The target here is a response regulator transcription factor from Intestinimonas, one of a large family of bacterial proteins that switch genes on or off in response to signals. The sequence shown may be only one domain of it.

Target sequence: MSVLYAKLMALIKRNQRNVLAGDRMEAGGITLDLARQKAFTEKREITLTPKEFALLRCLMQNKNMVMSREQLLIKCWGYDYEGESRAVDTHIKRLREKLGEHAACIKTVIKAGYRLEG

The binder is a minibinder of 70 residues, and it meets the target mainly through two of its helices.

Starting design: DNFKERIVNYIYEFFDFLHDYISARLRRARRALREDGDDDAKAEIKRLKIAKSRLYSMEDIFDAFAKLIQ

Structure prediction before any mutation:
Amino acid sequence: MSVLYAKLMALIKRNQRNVLAGDRMEAGGITLDLARQKAFTEKREITLTPKEFALLRCLMQNKNMVMSREQLLIKCWGYDYEGESRAVDTHIKRLREKLGEHAACIKTVIKAGYRLEG
Amino acid sequence: DNFKERIVNYIYEFFDFLHDYISARLRRARRALREDGDDDAKAEIKRLKIAKSRLYSMEDIFDAFAKLIQ
């Protein structure tokens, strides 16, 4: 009992600490406030649609890793989405336009997908 | 201008809704075709694919307009 309780409390404390300290994600000069669902650069708030925010969050969560269009569709549009991978390309384009100079952190990996570097 | 950005985002959210709607219809029609061999489902899939392609074309036009006003 006490060992299980201690492990459970450690996991809860770890999760609470991550929520309190990790409600933000930062990469490539971009900051996400996960609690408020808002994105910022060092200069200003970036106004994102819900799908744009989810896509950027997913890329930042997997920073420095290539994410395929299929992976991004599943994570951001849903497991059983019957759409085309063009939806990913469309939203990456919108993200880059909104990120301005910070768009450089989102790399296209030809034939493989997208990677956020930072 | 934050007001312009909010209006543009509402329109993109509407496009996202339409894409999700068409995708749900495609999912049902493809299931009906696989399970029942329904010729009506085959025609529905073709119509929905065209609608989705046209929707992307409309988004491209809107993208150009949105850049112009911002």
């Amino acid at each position: 009992m006490s060992v299980l309780y201690a492990k459970l409390m450690a996991l809860i404390k770890r999760n609470q600490r991550n929520v309190l300290a990790g409600d933000r994600m930062e990469a490539g000069g971009i900051t996400l406030d996960l609690a408020r669902q808002k994105a910022f650069t060092e200069k200003r708030e970036i106004t994102l649609t819900p799908k744009e925010f989810a896509l950027l969050r997913c890329l930042m969560q997997n920073k420095n890793m290539v994410m395929s269009r299929e992976q991004l569709l599943i994570k951001c549009w849903g497991y059983d989405y019957e759409g085309e991978s063009r939806a990913v390309d469309t939203h990456i384009k919108r993200l880059r336009e909104k990120l301005g100079e910070h768009a450089a952190c989102i790399k296209t990996v030809i034939k493989a997908g997208y990677r956020l570097e930072g | 201008d934050n007001f312009k950005e909010r209006i543009v985002n509402y329109i993109y959210e509407f496009f996202d809704f339409l894409h999700d709607y068409i995708s749900a219809r495609l999912r049902r029609a493809r299931r009906a075709l696989r399970e029942d061999g329904d010729d009506d489902a085959k025609a529905e899939i073709k119509r929905l694919k065209i609608a989705k392609s046209r929707l992307y074309s409309m988004e491209d036009i809107f993208d150009a307009f949105a850049k112009l006003i911002q």

The site on the target combines helical residues (P50, K51 and E52, then a longer run from R86 to K98) with two loops, T47 to T49 and D80 to E84. Its charges are unevenly spread. D80, E82 and E84 make the second loop acidic, while K51, R86, R94 and K98 make much of the helical surface basic. No one has measured binding for these designs: the structures and the outcomes below are all computed predictions.

In the starting model, the binder's helix 1 runs past both loops. N9 and E13 sit by the target's T47 to P50, D16 and D20 pair with its basic residues, and S23, R27 and R30 face its acidic loop. The binder's helix 2 lies along the target's R86 to E97. Each round tests one or two changes on the best design so far.

The first round makes Y12I + Y56P. On helix 1, Y12 packs against the target's R94; on helix 2, Y56 packs on the target's R86 and A87 and hydrogen-bonds to the backbone of A87. The result is a large predicted loss, and the starting design stands. The model gives no reliable placement for either new residue. Proline tends to disrupt helices, which may contribute, but the two changes cannot be separated.

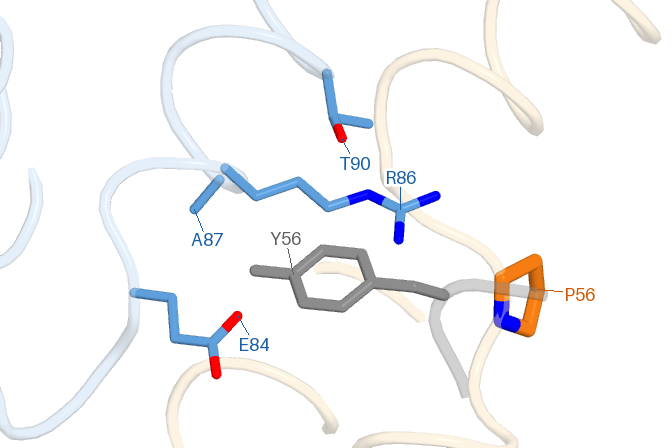
Close-up of Y56P, laid onto the earlier design's pose, with the old side chain in gray, the new one in orange and the target's E84, R86, A87 and T90 in blue. Throughout, dashed lines are the polar contacts of just the one model drawn; the text follows the consensus of the predictions, so the two can differ.

Next comes E59R. The binder's E59, on helix 2, forms a salt bridge with the target's R94. The modelled interface deteriorates badly, so E59 stays. No dependable pose exists for R59, but a positive charge in place of a negative one beside R94 would probably repel where the original attracts.

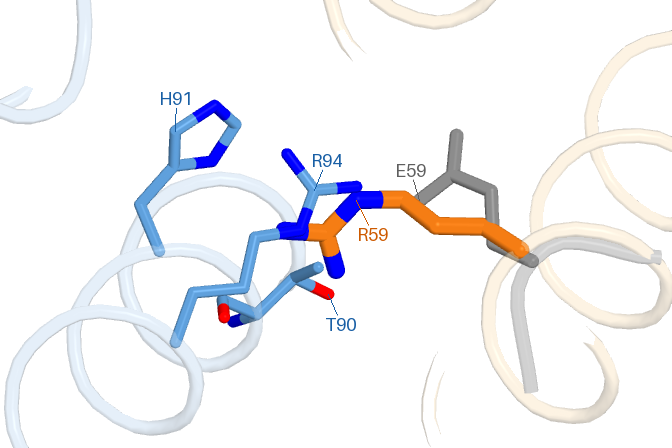
Close-up of E59R, laid onto the earlier design's pose, with the target's T90, H91 and R94.

The following round pairs Y12D + E59R. Y12 packs on the target's R94, and E59 is salt-bridged to that same arginine. This is a far poorer predicted binder, and neither change is kept. Neither new side chain is placed with confidence. E59R is already very costly alone, so it may account for much of the loss; what Y12D does by itself remains unknown.

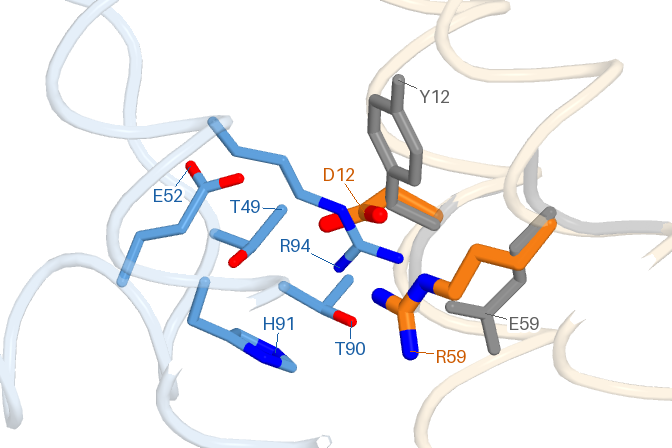
Close-up of Y12D and E59R, laid onto the earlier design's pose, with the target's T49, E52, T90, H91 and R94.

S23D moves to the middle of helix 1, where the binder's S23 packs on the target's Y81 and hydrogen-bonds to it. The outcome is a predicted loss, and S23 is retained. The new contacts are uncertain, though a negative charge close to the target's D80 and E82 is likely to be unwelcome.

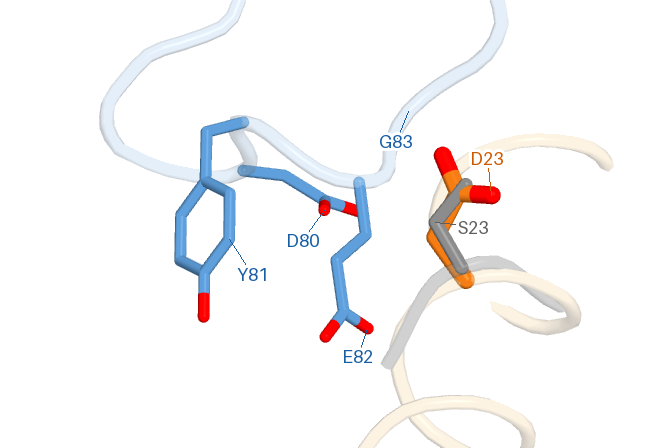
Close-up of S23D, with the target's D80, Y81, E82 and G83.

N9G comes near the start of helix 1. N9 is a busy residue: its side chain hydrogen-bonds to the backbone of the target's T47 and to K98, and it packs on T49. Removing it brings a large predicted loss, and N9 remains. G9 has no trustworthy pose, but glycine has no side chain with which to make any of those contacts, and its flexibility may also loosen the helix.

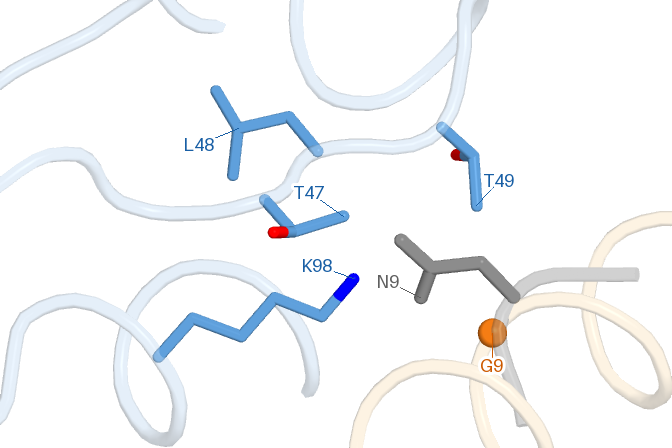
Close-up of N9G, with the target's T47, L48, T49 and K98.

Now K52Q, on helix 2. The binder's K52 only grazes the target's Y81 and E84. Here the modelled interface improves, and Q52 is carried forward. Its side chain hydrogen-bonds to the backbone of the target's E82, and the binder's S23 and L26 now reach E82 too. Some contacts disappear, including salt bridges from D16 to the target's R94 and from D63 to its K93. A plausible reading is that a polar, uncharged side chain suits this spot beside the loop.

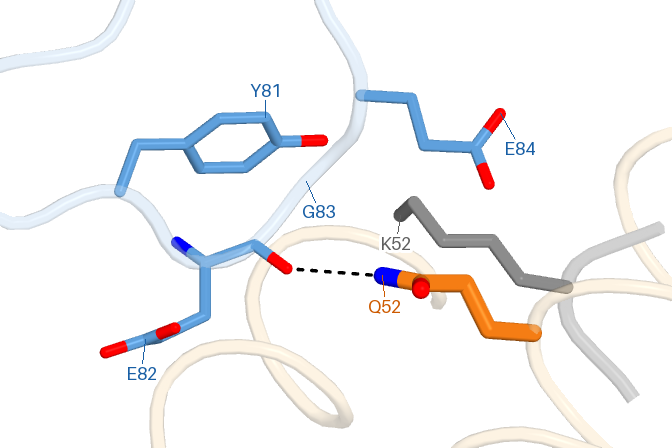
Close-up of K52Q, with the target's Y81, E82, G83 and E84.

L26E alters a helix 1 residue that packs on the target's E82. It is a poorer predicted binder, and L26 stays. E26 still packs there, but it sets one negative charge against another. The binder's R30 also loses its packing on E82, and Q52 its hydrogen bond. Repulsion between like charges probably explains at least part of this, even though D16 and D63 regain salt bridges elsewhere.

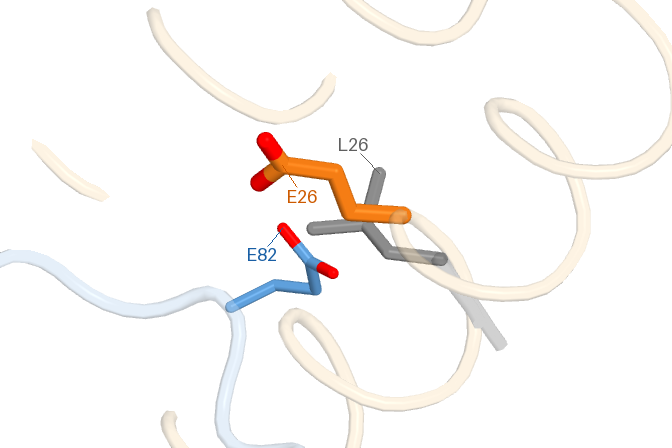
Close-up of L26E, with the target's E82.

The next round combines H19Y + Y56E. H19 has only slight contact with the target's Y81. Y56, in the best design so far, packs on the target's E84 and R86 and hydrogen-bonds to the backbone of E84. The predicted loss is large, and both original residues are kept. With neither new side chain confidently positioned, the contacts cannot say which change does the harm.

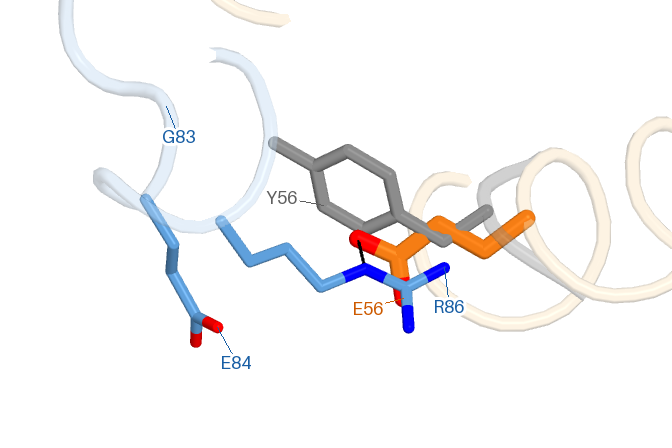
Close-up of Y56E, with the target's G83, E84 and R86.

E59M returns to the residue that bridges to the target's R94. The change is a predicted loss, though a smaller one than E59R, and E59 stays again. M59 packs on the target's T90 instead, while several binder contacts with E82 vanish. Methionine has no charge to offer R94, which likely matters.

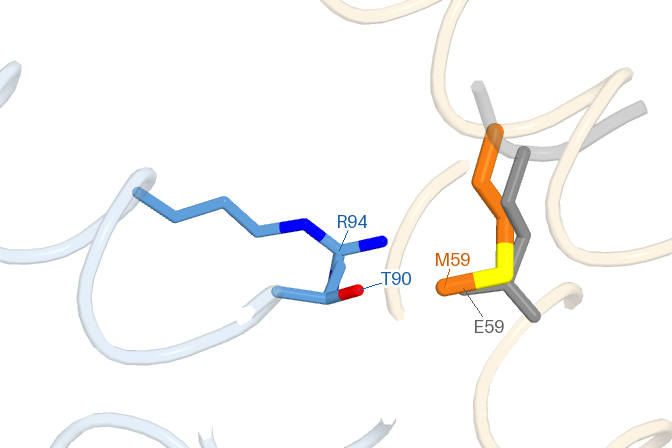
Close-up of E59M, with the target's T90 and R94.

R30K swaps one positively charged residue for another on helix 1. R30 packs on the target's E82 and forms a salt bridge with it. The variant is a better predicted binder, so K30 is carried forward. Yet K30 makes the same two contacts, and the binder's R27 even loses its packing on E82. The listed contacts leave the gain unexplained.

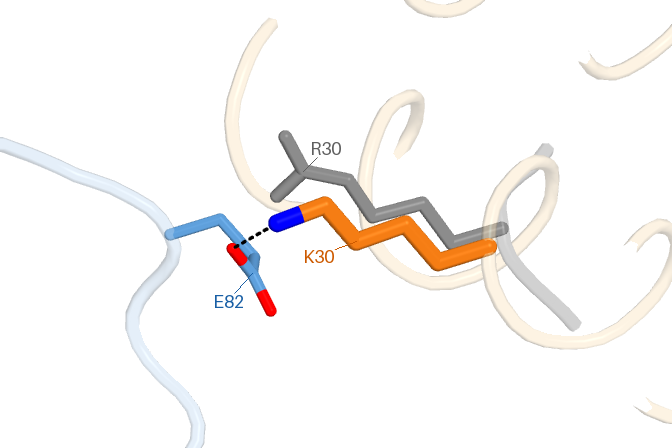
Close-up of R30K, with the target's E82.

Y12R + Y56E changes both helices at once. Y12 packs on the target's R94; Y56 packs on the target's E84 and R86 and hydrogen-bonds to the backbone of E84. This round brings a predicted gain, and both changes are carried forward. R12 sits uncomfortably near the positive charges of R94 and K98, but it packs on R94 and forms a salt bridge with the target's E97. E56 forms one with R86. These new opposite-charge pairs may help, though the round cannot divide the credit between them.

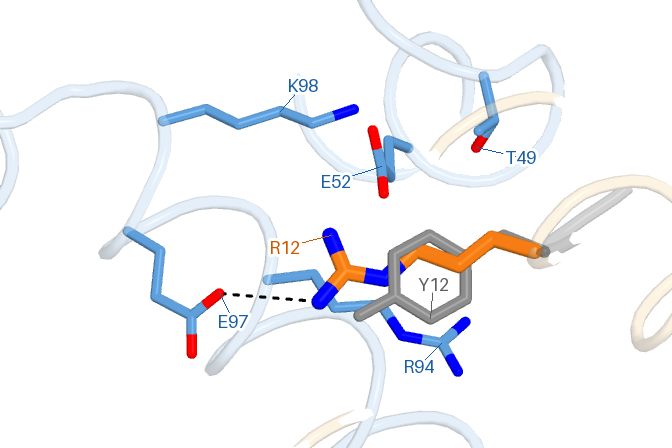
Close-up of Y12R, with the target's T49, E52, R94, E97 and K98.

R27E reverses a charge on helix 1. The binder's R27 packs on the target's D80, forms a salt bridge with it and hydrogen-bonds to its backbone. The interface is predicted to be far worse, and R27 remains. E27 has no convincing pose; a negative side chain facing an acidic loop would be expected to repel rather than pair.

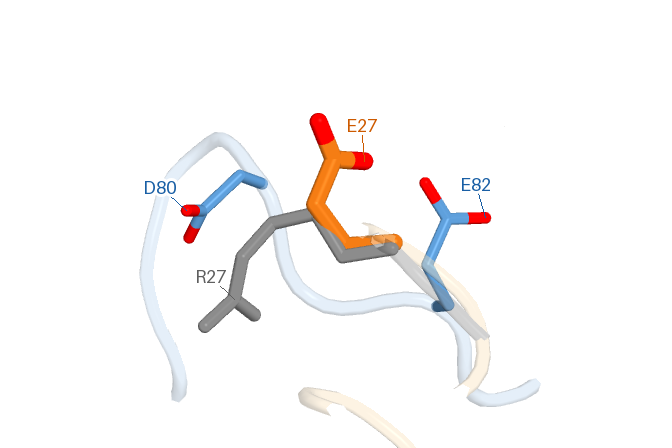
Close-up of R27E, with the target's D80 and E82.

H19L replaces a histidine that makes only light contact with the target's Y81. It proves a poorer predicted binder, and H19 is kept. L19 touches Y81 just as lightly, so the contacts do not account for the drop.

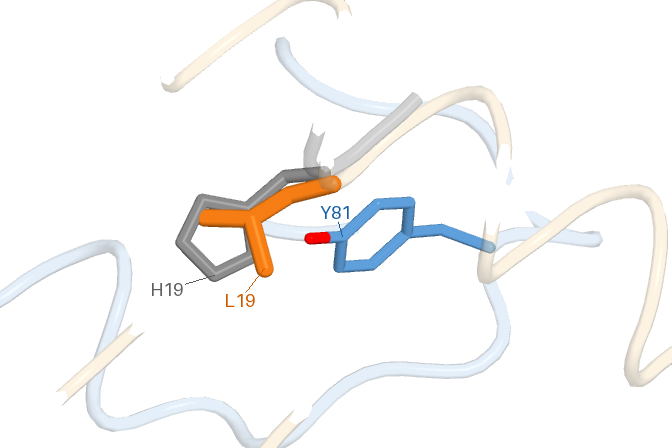
Close-up of H19L, with the target's Y81.

E13N tests a helix 1 residue that packs on the target's T49 and P50. The prediction is essentially unchanged, and E13 is retained. N13 merely skims the same two residues, perhaps because it is shorter. That packing seems to count for little here.

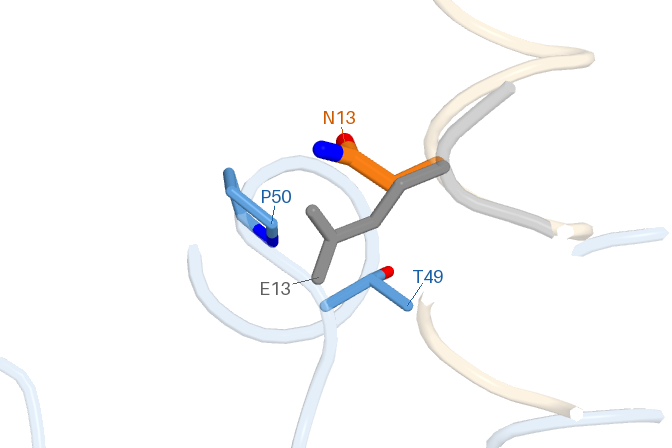
Close-up of E13N, with the target's T49 and P50.

E56W revisits helix 2, where E56 packs on the target's R86 and forms a salt bridge with it. The modelled interface improves, and W56 is carried forward. The salt bridge is gone, but W56 packs across R86, A87 and T90. A large aromatic surface probably makes better use of this patch than a single charge does.

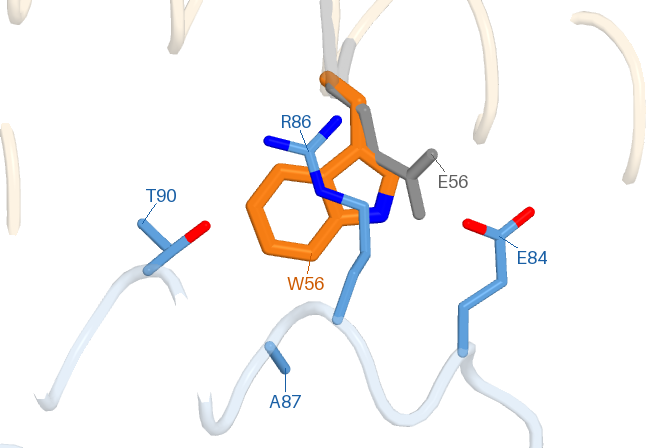
Close-up of E56W, with the target's E84, R86, A87 and T90.

S23Y enlarges a small residue that packs on the target's Y81 and E82 and hydrogen-bonds to the backbone of E82. The change is a predicted loss, and S23 stays. Y23 shifts to the target's Y79 and D80, where it finds new hydrogen bonds, but L26 loses its packing on E82 and R27 some of its hold on D80. The bulk of tyrosine may be disturbing its neighbours.

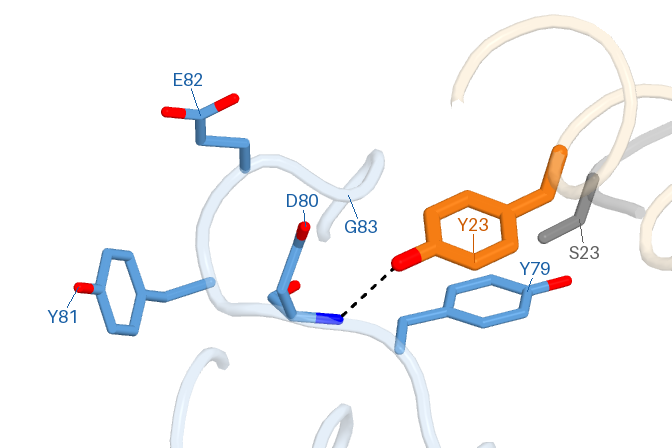
Close-up of S23Y, with the target's Y79, D80, Y81, E82 and G83.

H19Y appears again, this time alone, at the position that only brushes the target's Y81. The loss is predicted to be large, and H19 remains. Y19 touches Y81 no more than before, while W56 loses its packing on T90. That one lost contact hardly explains so big a drop, but the result makes H19Y a suspect in the earlier paired round.

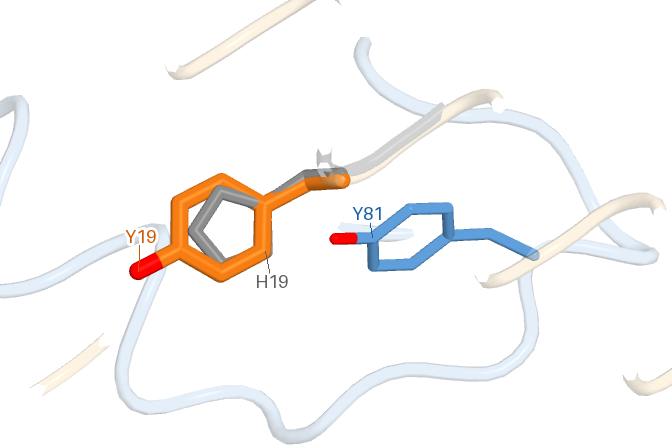
Close-up of H19Y, with the target's Y81.

D63N removes a charge from helix 2, where D63 now forms a salt bridge with the target's R94. This is a far poorer predicted binder, and D63 is kept. N63 has only faint contact with T90. The binder's D16 picks up a salt bridge with R94, but E59 no longer packs there. Losing the negative charge beside R94 is the likeliest cause.

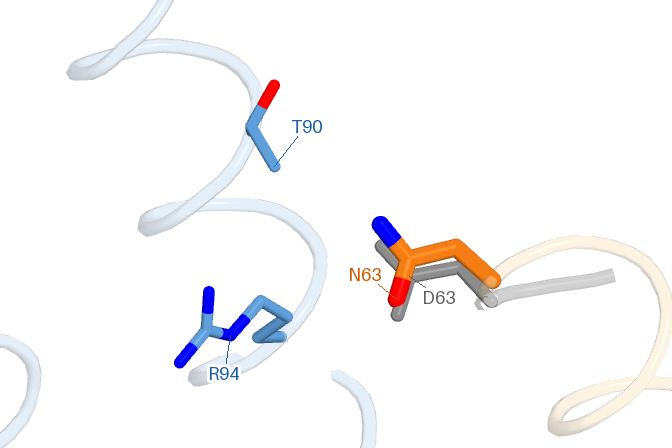
Close-up of D63N, with the target's T90 and R94.

The overall best is therefore the design from the E56W round. It carries Y12R, R30K, K52Q and a tryptophan in place of the original Y56, and it is predicted to be far better than the start.

Final design: DNFKERIVNYIREFFDFLHDYISARLRRAKRALREDGDDDAKAEIKRLKIAQSRLWSMEDIFDAFAKLIQ

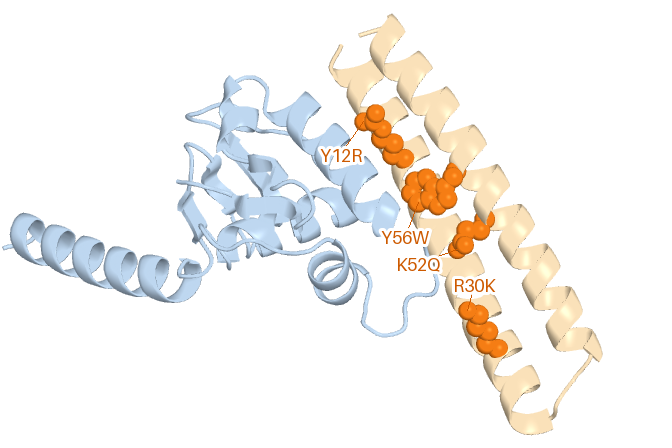
The whole final complex, with the target in pale blue, the binder in pale orange and the side chains that differ from the start as orange spheres.

What does this target want from a binder? The predictions favor matching its charges region by region. Facing the acidic loop, they favor a positive residue at binder position 27, beside the target's D80, and at position 30, beside E82, where lysine outscores arginine for reasons the contacts do not show. Between them, position 26 does better with leucine than with glutamate, and position 23 with a small, uncharged serine than with aspartate or tyrosine. Q52 adds a polar contact with the same loop.

Against the target's basic helix, the predictions favor negative residues at 59 and 63, both next to R94; a positive residue at 59 is especially costly. Position 56 favors a broad aromatic such as tryptophan over glutamate, across R86, A87 and T90. N9 deserves protection for its polar contacts around T47 and K98. Arginine at 12 is acceptable in the best design, but its own contribution is unproven because it arrived with another change. Position 13 looks tolerant, at least of asparagine. Position 19 is a caution: it hardly touches the target, yet both replacements tried there are predicted to hurt, so light contact alone does not make a residue free to change.